The target is an iron-binding zinc finger CDGSH type domain-containing protein from Ecdysozoa.

Target sequence: MGYSPLQQAQYSTVKDWIIGIGALIGSALFGYYIGMHLSKKKTRINSKIKLSIDKVAETVDLEDIGEQKVFCRCWKSNNWPYCDGSHNKHNQVTGDNVGPLIVKKTRA

Starting nanobody, numbered sequentially along the chain: QVQLQESGGGLVQPGGSLRLSCSASGSSFRIISAGWYRQALGKQRELVANIISDGSTFYIDSVKGRFTISRDNAKNMVYLQMNSLKPEDTAVYFCNALVKILGRHYDEFFYWGQGTQVTVSS

Structure prediction before any mutation:
Amino acid sequence: MGYSPLQQAQYSTVKDWIIGIGALIGSALFGYYIGMHLSKKKTRINSKIKLSIDKVAETVDLEDIGEQKVFCRCWKSNNWPYCDGSHNKHNQVTGDNVGPLIVKKTRA
Amino acid sequence: QVQLQESGGGLVQPGGSLRLSCSASGSSFRIISAGWYRQALGKQRELVANIISDGSTFYIDSVKGRFTISRDNAKNMVYLQMNSLKPEDTAVYFCNALVKILGRHYDEFFYWGQGTQVTVSS
Repeated sequence: MGYSPLQQAQYSTVKDWIIGIGALIGSALFGYYIGMHLSKKKTRINSKIKLSIDKVAETVDLEDIGEQKVFCRCWKSNNWPYCDGSHNKHNQVTGDNVGPLIVKKTRA
Repeated sequence: QVQLQESGGGLVQPGGSLRLSCSASGSSFRIISAGWYRQALGKQRELVANIISDGSTFYIDSVKGRFTISRDNAKNMVYLQMNSLKPEDTAVYFCNALVKILGRHYDEFFYWGQGTQVTVSS
């Protein structure tokens, strides 16, 4: 027993809507998945300095400081561990408020 | 030990141009990075442009394409070329530099100039 021509047209239209909704849901899930993976990579604080080693640490001898020395806290300096002003670019790009660490001697 | 002095400010019509200069003077120093900041009346001082030791430059969005920061290491000069000036660019412009003092120790300081007024109005 076949369907009337109008019922067959209605079935075709419903099938097309189901396929379209499925494609929209699939595209949204794919976009969410891609966005989630990209977001995880953005959580690194150190994206530049000595990335091939397990842990980055630096030692500075106190006698090498005369009156004052300026250290990087943005992890973007080309002269790391010393400041080169790169925190300004970092702040502009990310909306952050990072400044350097200033180490100075206090005299009596 | 190091002094920064700005020059080149003034009154200009909208669409005009100005070139700001920052002269660093003192003995036995090197500029690591420099920048231009501005402070409009009733507002906080904001970074405008920055140049670091490798020549890389950075600008805030409102001045990109209109302003150019540059430096002349031989003359210890930092410049800001300001083109297509708008009334909202009206502010006191300050030079700032991170300076290494040459000597037996690793001494580094931030210095500020006293500022130069830029006024854009008809």

The structures and binding effects described here, however plausible, are computed predictions and have not been measured.

With histidine in place of the binder's Ile52, tryptophan in place of Leu98 and serine in place of His105, the predicted association with the target deteriorates sharply. In the parent sequence (the best design so far, here the starting one), Ile52 of CDR2 rests against the target's Asp84 and Gly85. In CDR3, Leu98 meets the target's Val70 and Cys83, and His105 lies along Ile65 and Gly66. The new design cannot be placed reliably on the target. Tryptophan may be too bulky for the leucine's site, but any of the mutations could be responsible, and none is kept.

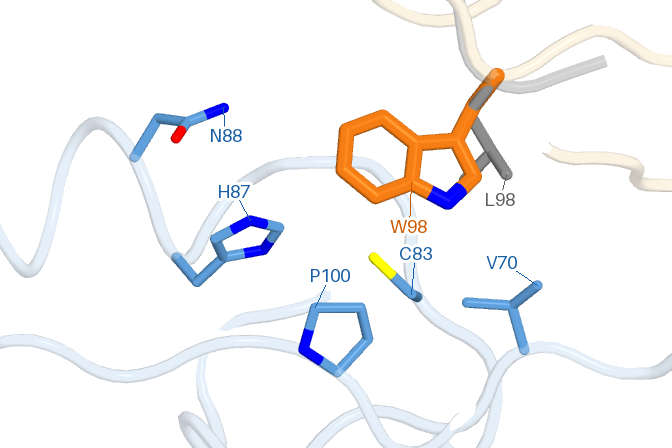
Tryptophan in place of Leu98 near the target's Val70, Cys83 and Pro100, with the old side chain in gray, the new one in orange and target residues in blue. Here and below, any dashes link polar atoms that lie close in one sampled model; the text counts only contacts that most of the models share.

For threonine in place of Ile32, histidine in place of Asn50 and threonine in place of Ser53, the computed effect on binding is negligible. Thr32 in CDR1 touches the target's Asp84 as isoleucine does. His50 keeps the contact with the target's Asn88, adds a hydrogen bond to it and reaches Gly85, while Thr53 gives up a faint contact with Asn79. The extra hydrogen bond brings no net benefit in this combination, and the parent sequence stands.

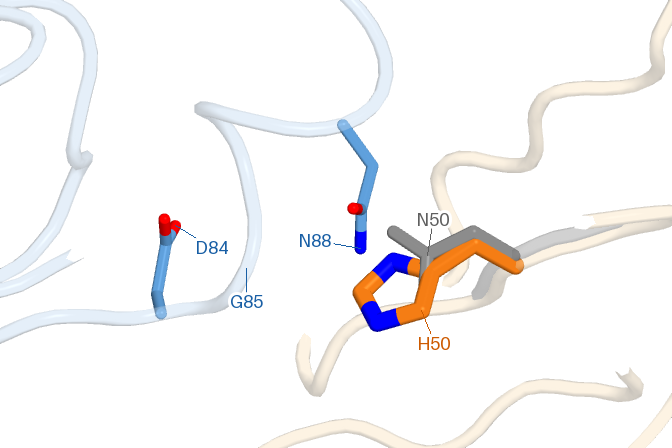
Histidine in place of Asn50, with the target's Asp84, Gly85 and Asn88.

The predicted binding outcome for glutamate in place of Asp54, compared with the parent sequence, is a wash. Both side chains hydrogen-bond from CDR2 to the target's Asn78. The longer glutamate also leans against that residue, but brings its negative charge close to the target's Asp84. Added contact and repulsion may cancel, and the mutation is not adopted.

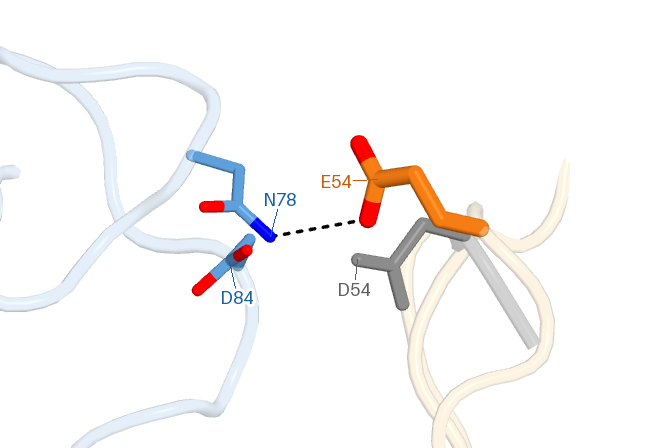
Glutamate in place of Asp54, with the target's Asn78 and Asp84.

With asparagine in place of Ile52, threonine in place of His105 and histidine in place of Asp107, the modelled association becomes much weaker. The parent's Asp107 hydrogen-bonds to the target's backbone at Gly66, Glu67 and Gln68, which suits a carboxylate despite the like charge of Glu67. Histidine is a poor mimic of that group, and the contacts of Ile52 and His105 are at risk too. No dependable binding geometry emerges to distinguish these possibilities, and the design is dropped.

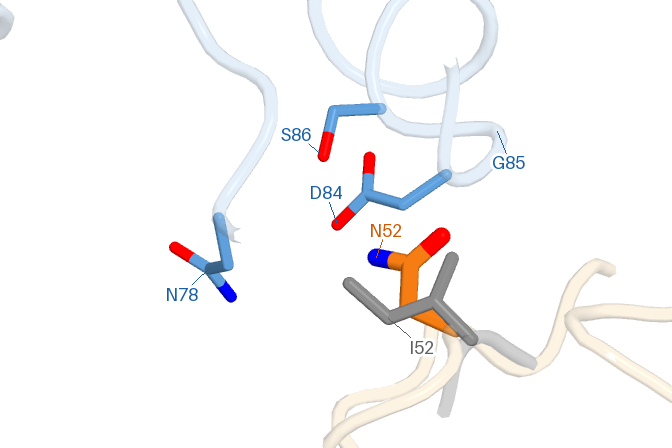
Asparagine in place of Ile52, laid onto the parent's pose, with the target's Asn78, Asp84, Gly85 and Ser86.

For glutamine in place of Leu98, the expected effect on binding is strongly unfavorable. This mutation alone leaves the binder without a credible position on the target. Leucine offers a nonpolar surface to the target's Val70 and Cys83, whereas glutamine, though similar in size, ends in an amide that needs hydrogen-bond partners. The site probably cannot repay the cost of taking that amide out of water. Leu98 stays.

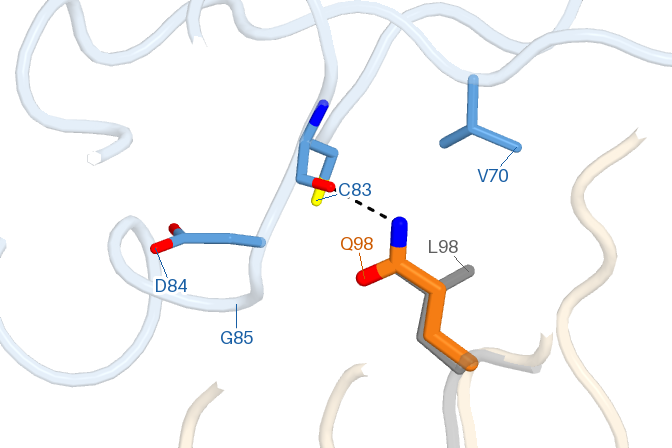
Glutamine in place of Leu98, with the target's Val70, Cys83, Asp84 and Gly85.

The computed outcome for proline in place of Asp107, set against the parent sequence, is a large loss of binding. Here too the complex cannot be modelled with assurance. Proline has no side-chain group to take over the hydrogen bonds to the target's backbone from Gly66 to Gln68, and its ring restricts the shape of CDR3. Either could explain the result, and aspartate is retained.

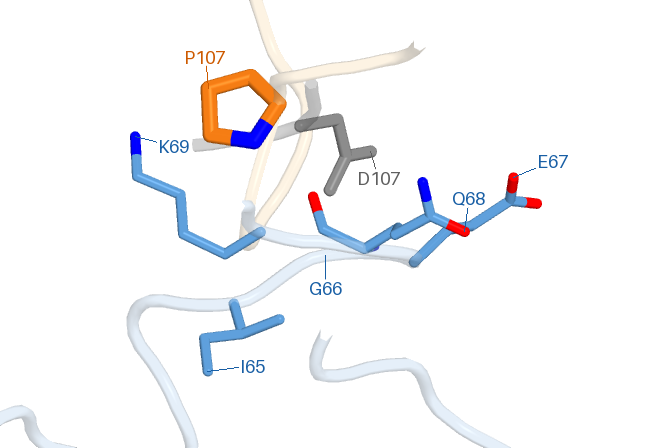
Proline in place of Asp107, laid onto the parent's pose, with the target's Ile65 through Lys69.

With glycine in place of Tyr106, the predicted association improves. Tyrosine lies against the target's Lys69, whereas glycine hydrogen-bonds to that residue through its own backbone. Elsewhere, the backbone of the binder's Tyr59 gains a hydrogen bond to the target's Gln92. Removing the ring may let CDR3 settle more comfortably, with small adjustments across the interface. This design becomes the parent sequence.

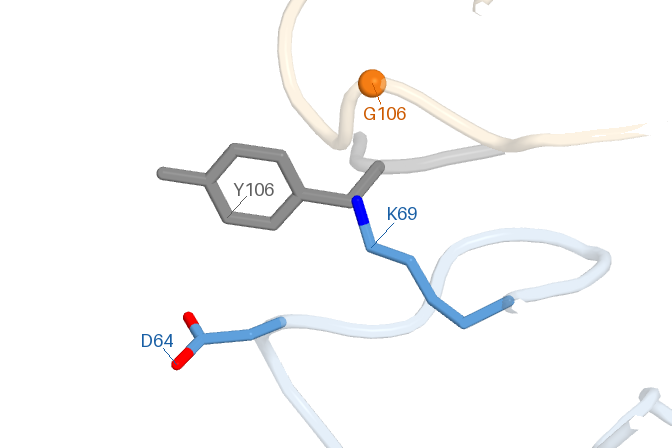
Glycine in place of Tyr106, with the target's Asp64 and Lys69.

For valine in place of Phe58, arginine in place of Lys100 and methionine in place of Glu108, the modelled effect on binding is favorable. Phe58 in CDR2 touches only the target's Lys89, while the smaller valine fits along the helix at Asn88, Lys89 and Gln92. Arg100 just grazes the target's Asn79, where lysine has no lasting contact.

Met108 preserves the main-chain hydrogen bonding to the target's Gln68. It gives up glutamate's hydrogen bond to the backbone of Val70, but spreads over Lys69, Val70 and Tyr82, a largely nonpolar surface that plausibly suits it. The binder's Ile52 and Ser53 gain contacts with Ser86 and Asp84 respectively, while His105 leaves Ile65 and Gly106 loses its bond to Lys69. The credit cannot be divided among the mutations, and all are carried forward.

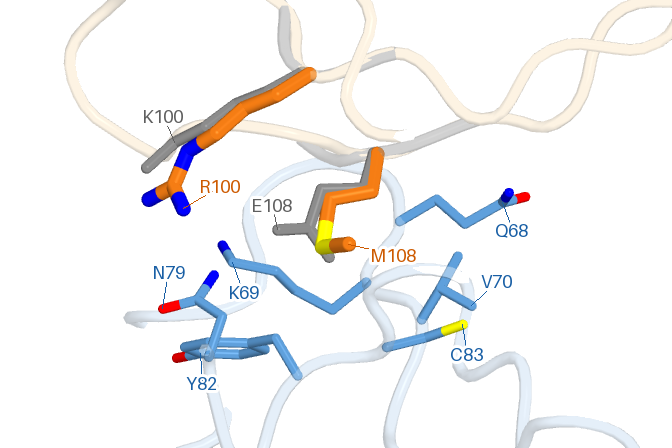
Methionine in place of Glu108 and arginine in place of Lys100, with the target's Gln68, Lys69, Val70, Asn79 and Tyr82.

The predicted outcome for threonine in place of Asn50, glutamate in place of His105 and histidine in place of Asp107 is a heavy loss of binding relative to the parent sequence. By now Asn50 hydrogen-bonds to the target's Asn88, and His105 to the backbone of Glu63. The replacements lose both bonds, and His107 holds the backbone of Glu67 but not that of Gln68. Glu105 also brings a negative charge to an acidic stretch of the target. Together these changes seem to outweigh any relief of the repulsion between Asp107 and Glu67, and the design is set aside.

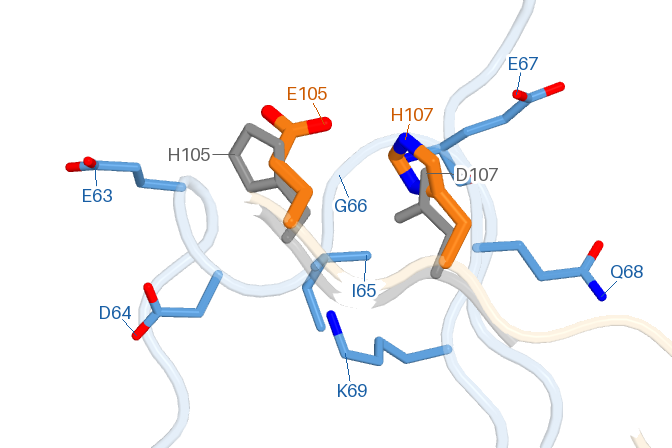
Histidine in place of Asp107 and glutamate in place of His105, with the target's Glu63 through Lys69.

With methionine in place of Gly106, the computed association holds steady. The backbone hydrogen bond to the target's Lys69 returns, and the binder's His105 and Asp107 pick up contacts with Ile65 and Gln68, though Met108 loses touch with Lys69. Since a long side chain is tolerated, the earlier gain may owe more to removing tyrosine than to glycine's small size. Glycine remains.

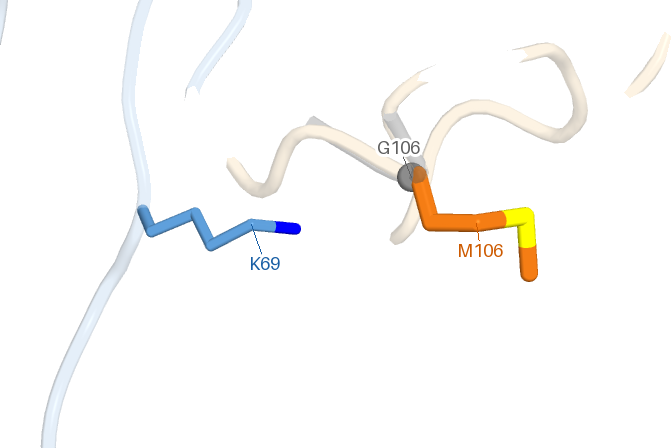
Methionine in place of Gly106, with the target's Lys69.

For asparagine in place of Ser33, asparagine in place of Tyr59 and serine in place of Phe109, the predicted effect on binding is unfavorable. Asn33 in CDR1 makes fuller contact with the target's Asp84 and Gly85, and the backbone of Asn59 bonds to Gln92. Ser109, however, hardly reaches Gln68, whereas phenylalanine covers both Glu67 and Gln68. The binder also loses the hydrogen bond from Asn50 to Asn88 and contacts at Ser53 and Asp107. The missing ring at position 109 is a reasonable suspect, though it is not tested alone. None of these mutations is kept.

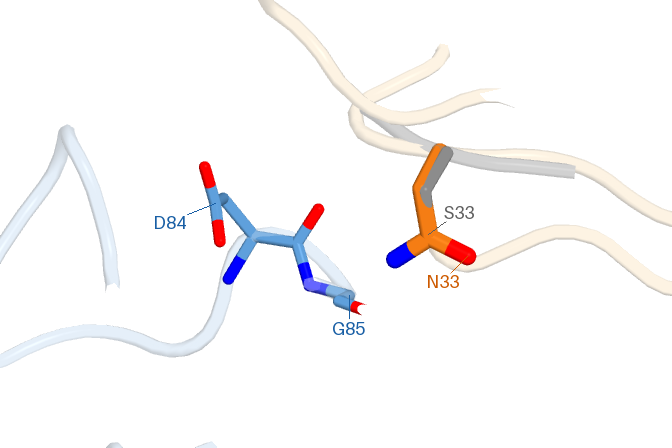
Asparagine in place of Ser33, with the target's Asp84 and Gly85.

The expected binding outcome for serine in place of Asp54, with the parent sequence as the point of comparison, is a gain. The contacts alone do not explain it: the hydrogen bond to the target's Asn78 fades to a light touch, Ser53 lets go of Asp84, and Ile52 trades Ser86 for Asp84. The benefit may come from removing a negative charge near the target's Asp84, which would also fit the lack of improvement with glutamate. Ser54 joins the parent sequence.

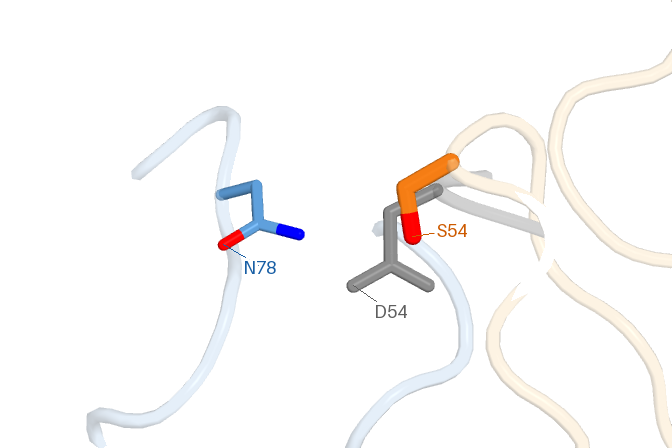
Serine in place of Asp54, with the target's Asn78.

With aspartate in place of Ser56, the modelled association is essentially unchanged. Serine in this part of CDR2 only brushes the target's Lys89, and aspartate forms a salt bridge with it. Salt bridges at the edge of an interface often return little more than they cost in lost hydration, which may be the case here. The mutation is not taken up.

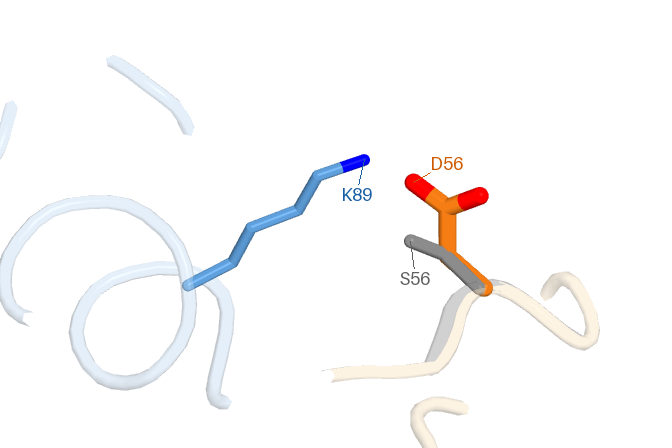
Aspartate in place of Ser56, with the target's Lys89.

For alanine in place of Val58, the computed effect on binding is neutral. Alanine still meets the target's Asn88, Lys89 and Gln92, and the backbones of the binder's Thr57 and Tyr59 gain hydrogen bonds to Lys89 and Gln92 respectively. A closer approach to the helix may make up for the smaller side chain. Valine is retained.

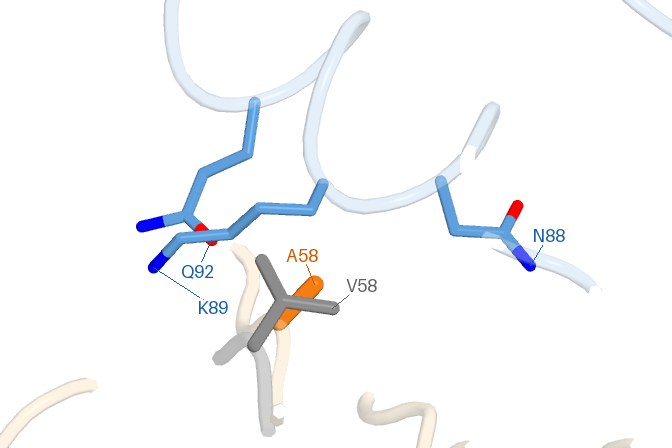
Alanine in place of Val58, with the target's Asn88, Lys89 and Gln92.

The predicted binding outcome for alanine in place of Ser56 is a draw with the parent sequence. The slight contact with the target's Lys89 disappears, and the binder's Ile60 comes to touch Gln92. With serine, aspartate and alanine faring alike, position 56 appears to contribute little, and it stays as serine.

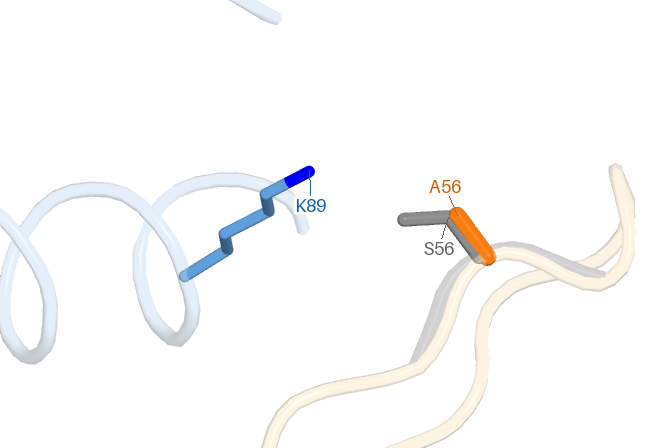
Alanine in place of Ser56, with the target's Lys89.

With glutamine in place of Gly106, the expected association stays about the same. Like methionine, glutamine bonds to the target's Lys69 through its backbone. The binder's His105 regains Ile65, and Asp107 adds contact with Gln68 and a hydrogen bond to the backbone of Gly66. These additions bring no evident advantage, suggesting that polarity matters little at position 106, and glycine is kept.

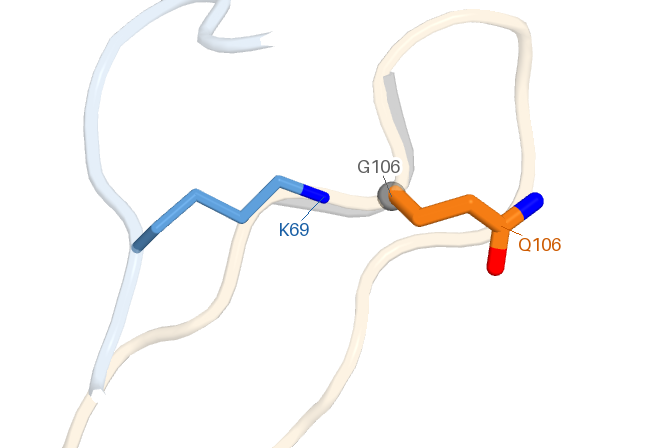
Glutamine in place of Gly106, with the target's Lys69.

For tyrosine in place of Phe109, the predicted effect on binding is negligible. The ring still lies against the target's Gln68, although contact with Glu67 lapses and the hydroxyl finds no hydrogen-bond partner on the target. Either aromatic residue seems adequate, and the parent sequence is unchanged.

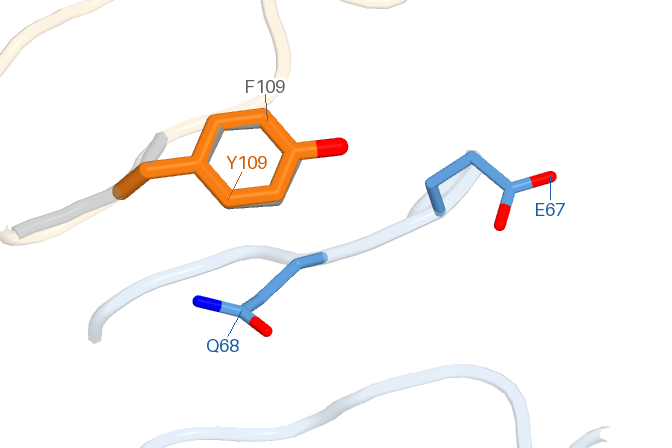
Tyrosine in place of Phe109, with the target's Glu67 and Gln68.

The best design overall carries serine in place of Asp54, valine in place of Phe58, arginine in place of Lys100, glycine in place of Tyr106 and methionine in place of Glu108. It is predicted to bind far better than the starting nanobody, and its interface is modelled with confidence.

Final sequence: QVQLQESGGGLVQPGGSLRLSCSASGSSFRIISAGWYRQALGKQRELVANIISSGSTVYIDSVKGRFTISRDNAKNMVYLQMNSLKPEDTAVYFCNALVRILGRHGDMFFYWGQGTQVTVSS

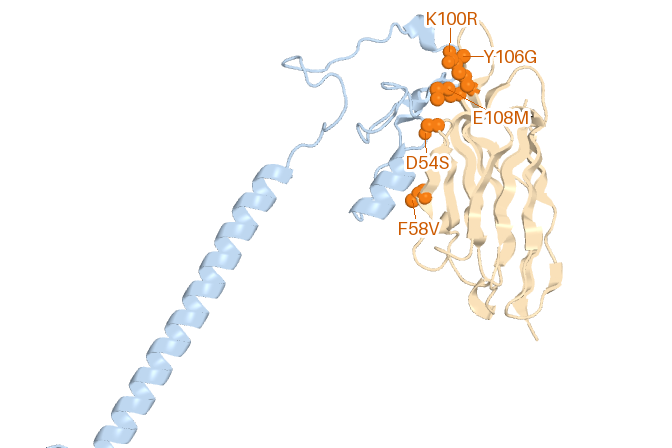
The whole final complex, with the target in pale blue, the binder in pale orange and the side chains that differ from the start as orange spheres.

The predictions favor a binder whose CDR3 combines backbone recognition with nonpolar cover of the target's Val70 and its surroundings. Leu98 meets Val70 and Cys83. Met108, adopted alongside other mutations, pairs its backbone with Gln68 and covers Lys69, Val70 and Tyr82. Phe110, never varied, lies against Val70, Pro100 and Ile102. Aspartate at 107 and histidine at 105 hydrogen-bond to the target's backbone at Glu67 and Glu63, and every design that replaces either fares much worse, although only proline at 107 is tested alone. An aromatic ring at 109 suits the surface of Gln68.

On the CDR2 side, the predictions favor keeping Ile52 against the target's Asp84 and Gly85, a hydrogen-bonding side chain at 50 for Asn88, and neutral serine at 54. Either valine or alanine at 58 fits the helix bearing Asn88, Lys89 and Gln92. Position 56 is permissive, and position 106 accepts glycine, methionine or glutamine. The choices to avoid are a polar amide at 98, proline at 107, tyrosine at 106 and an acidic side chain at 54, near the target's Asp84.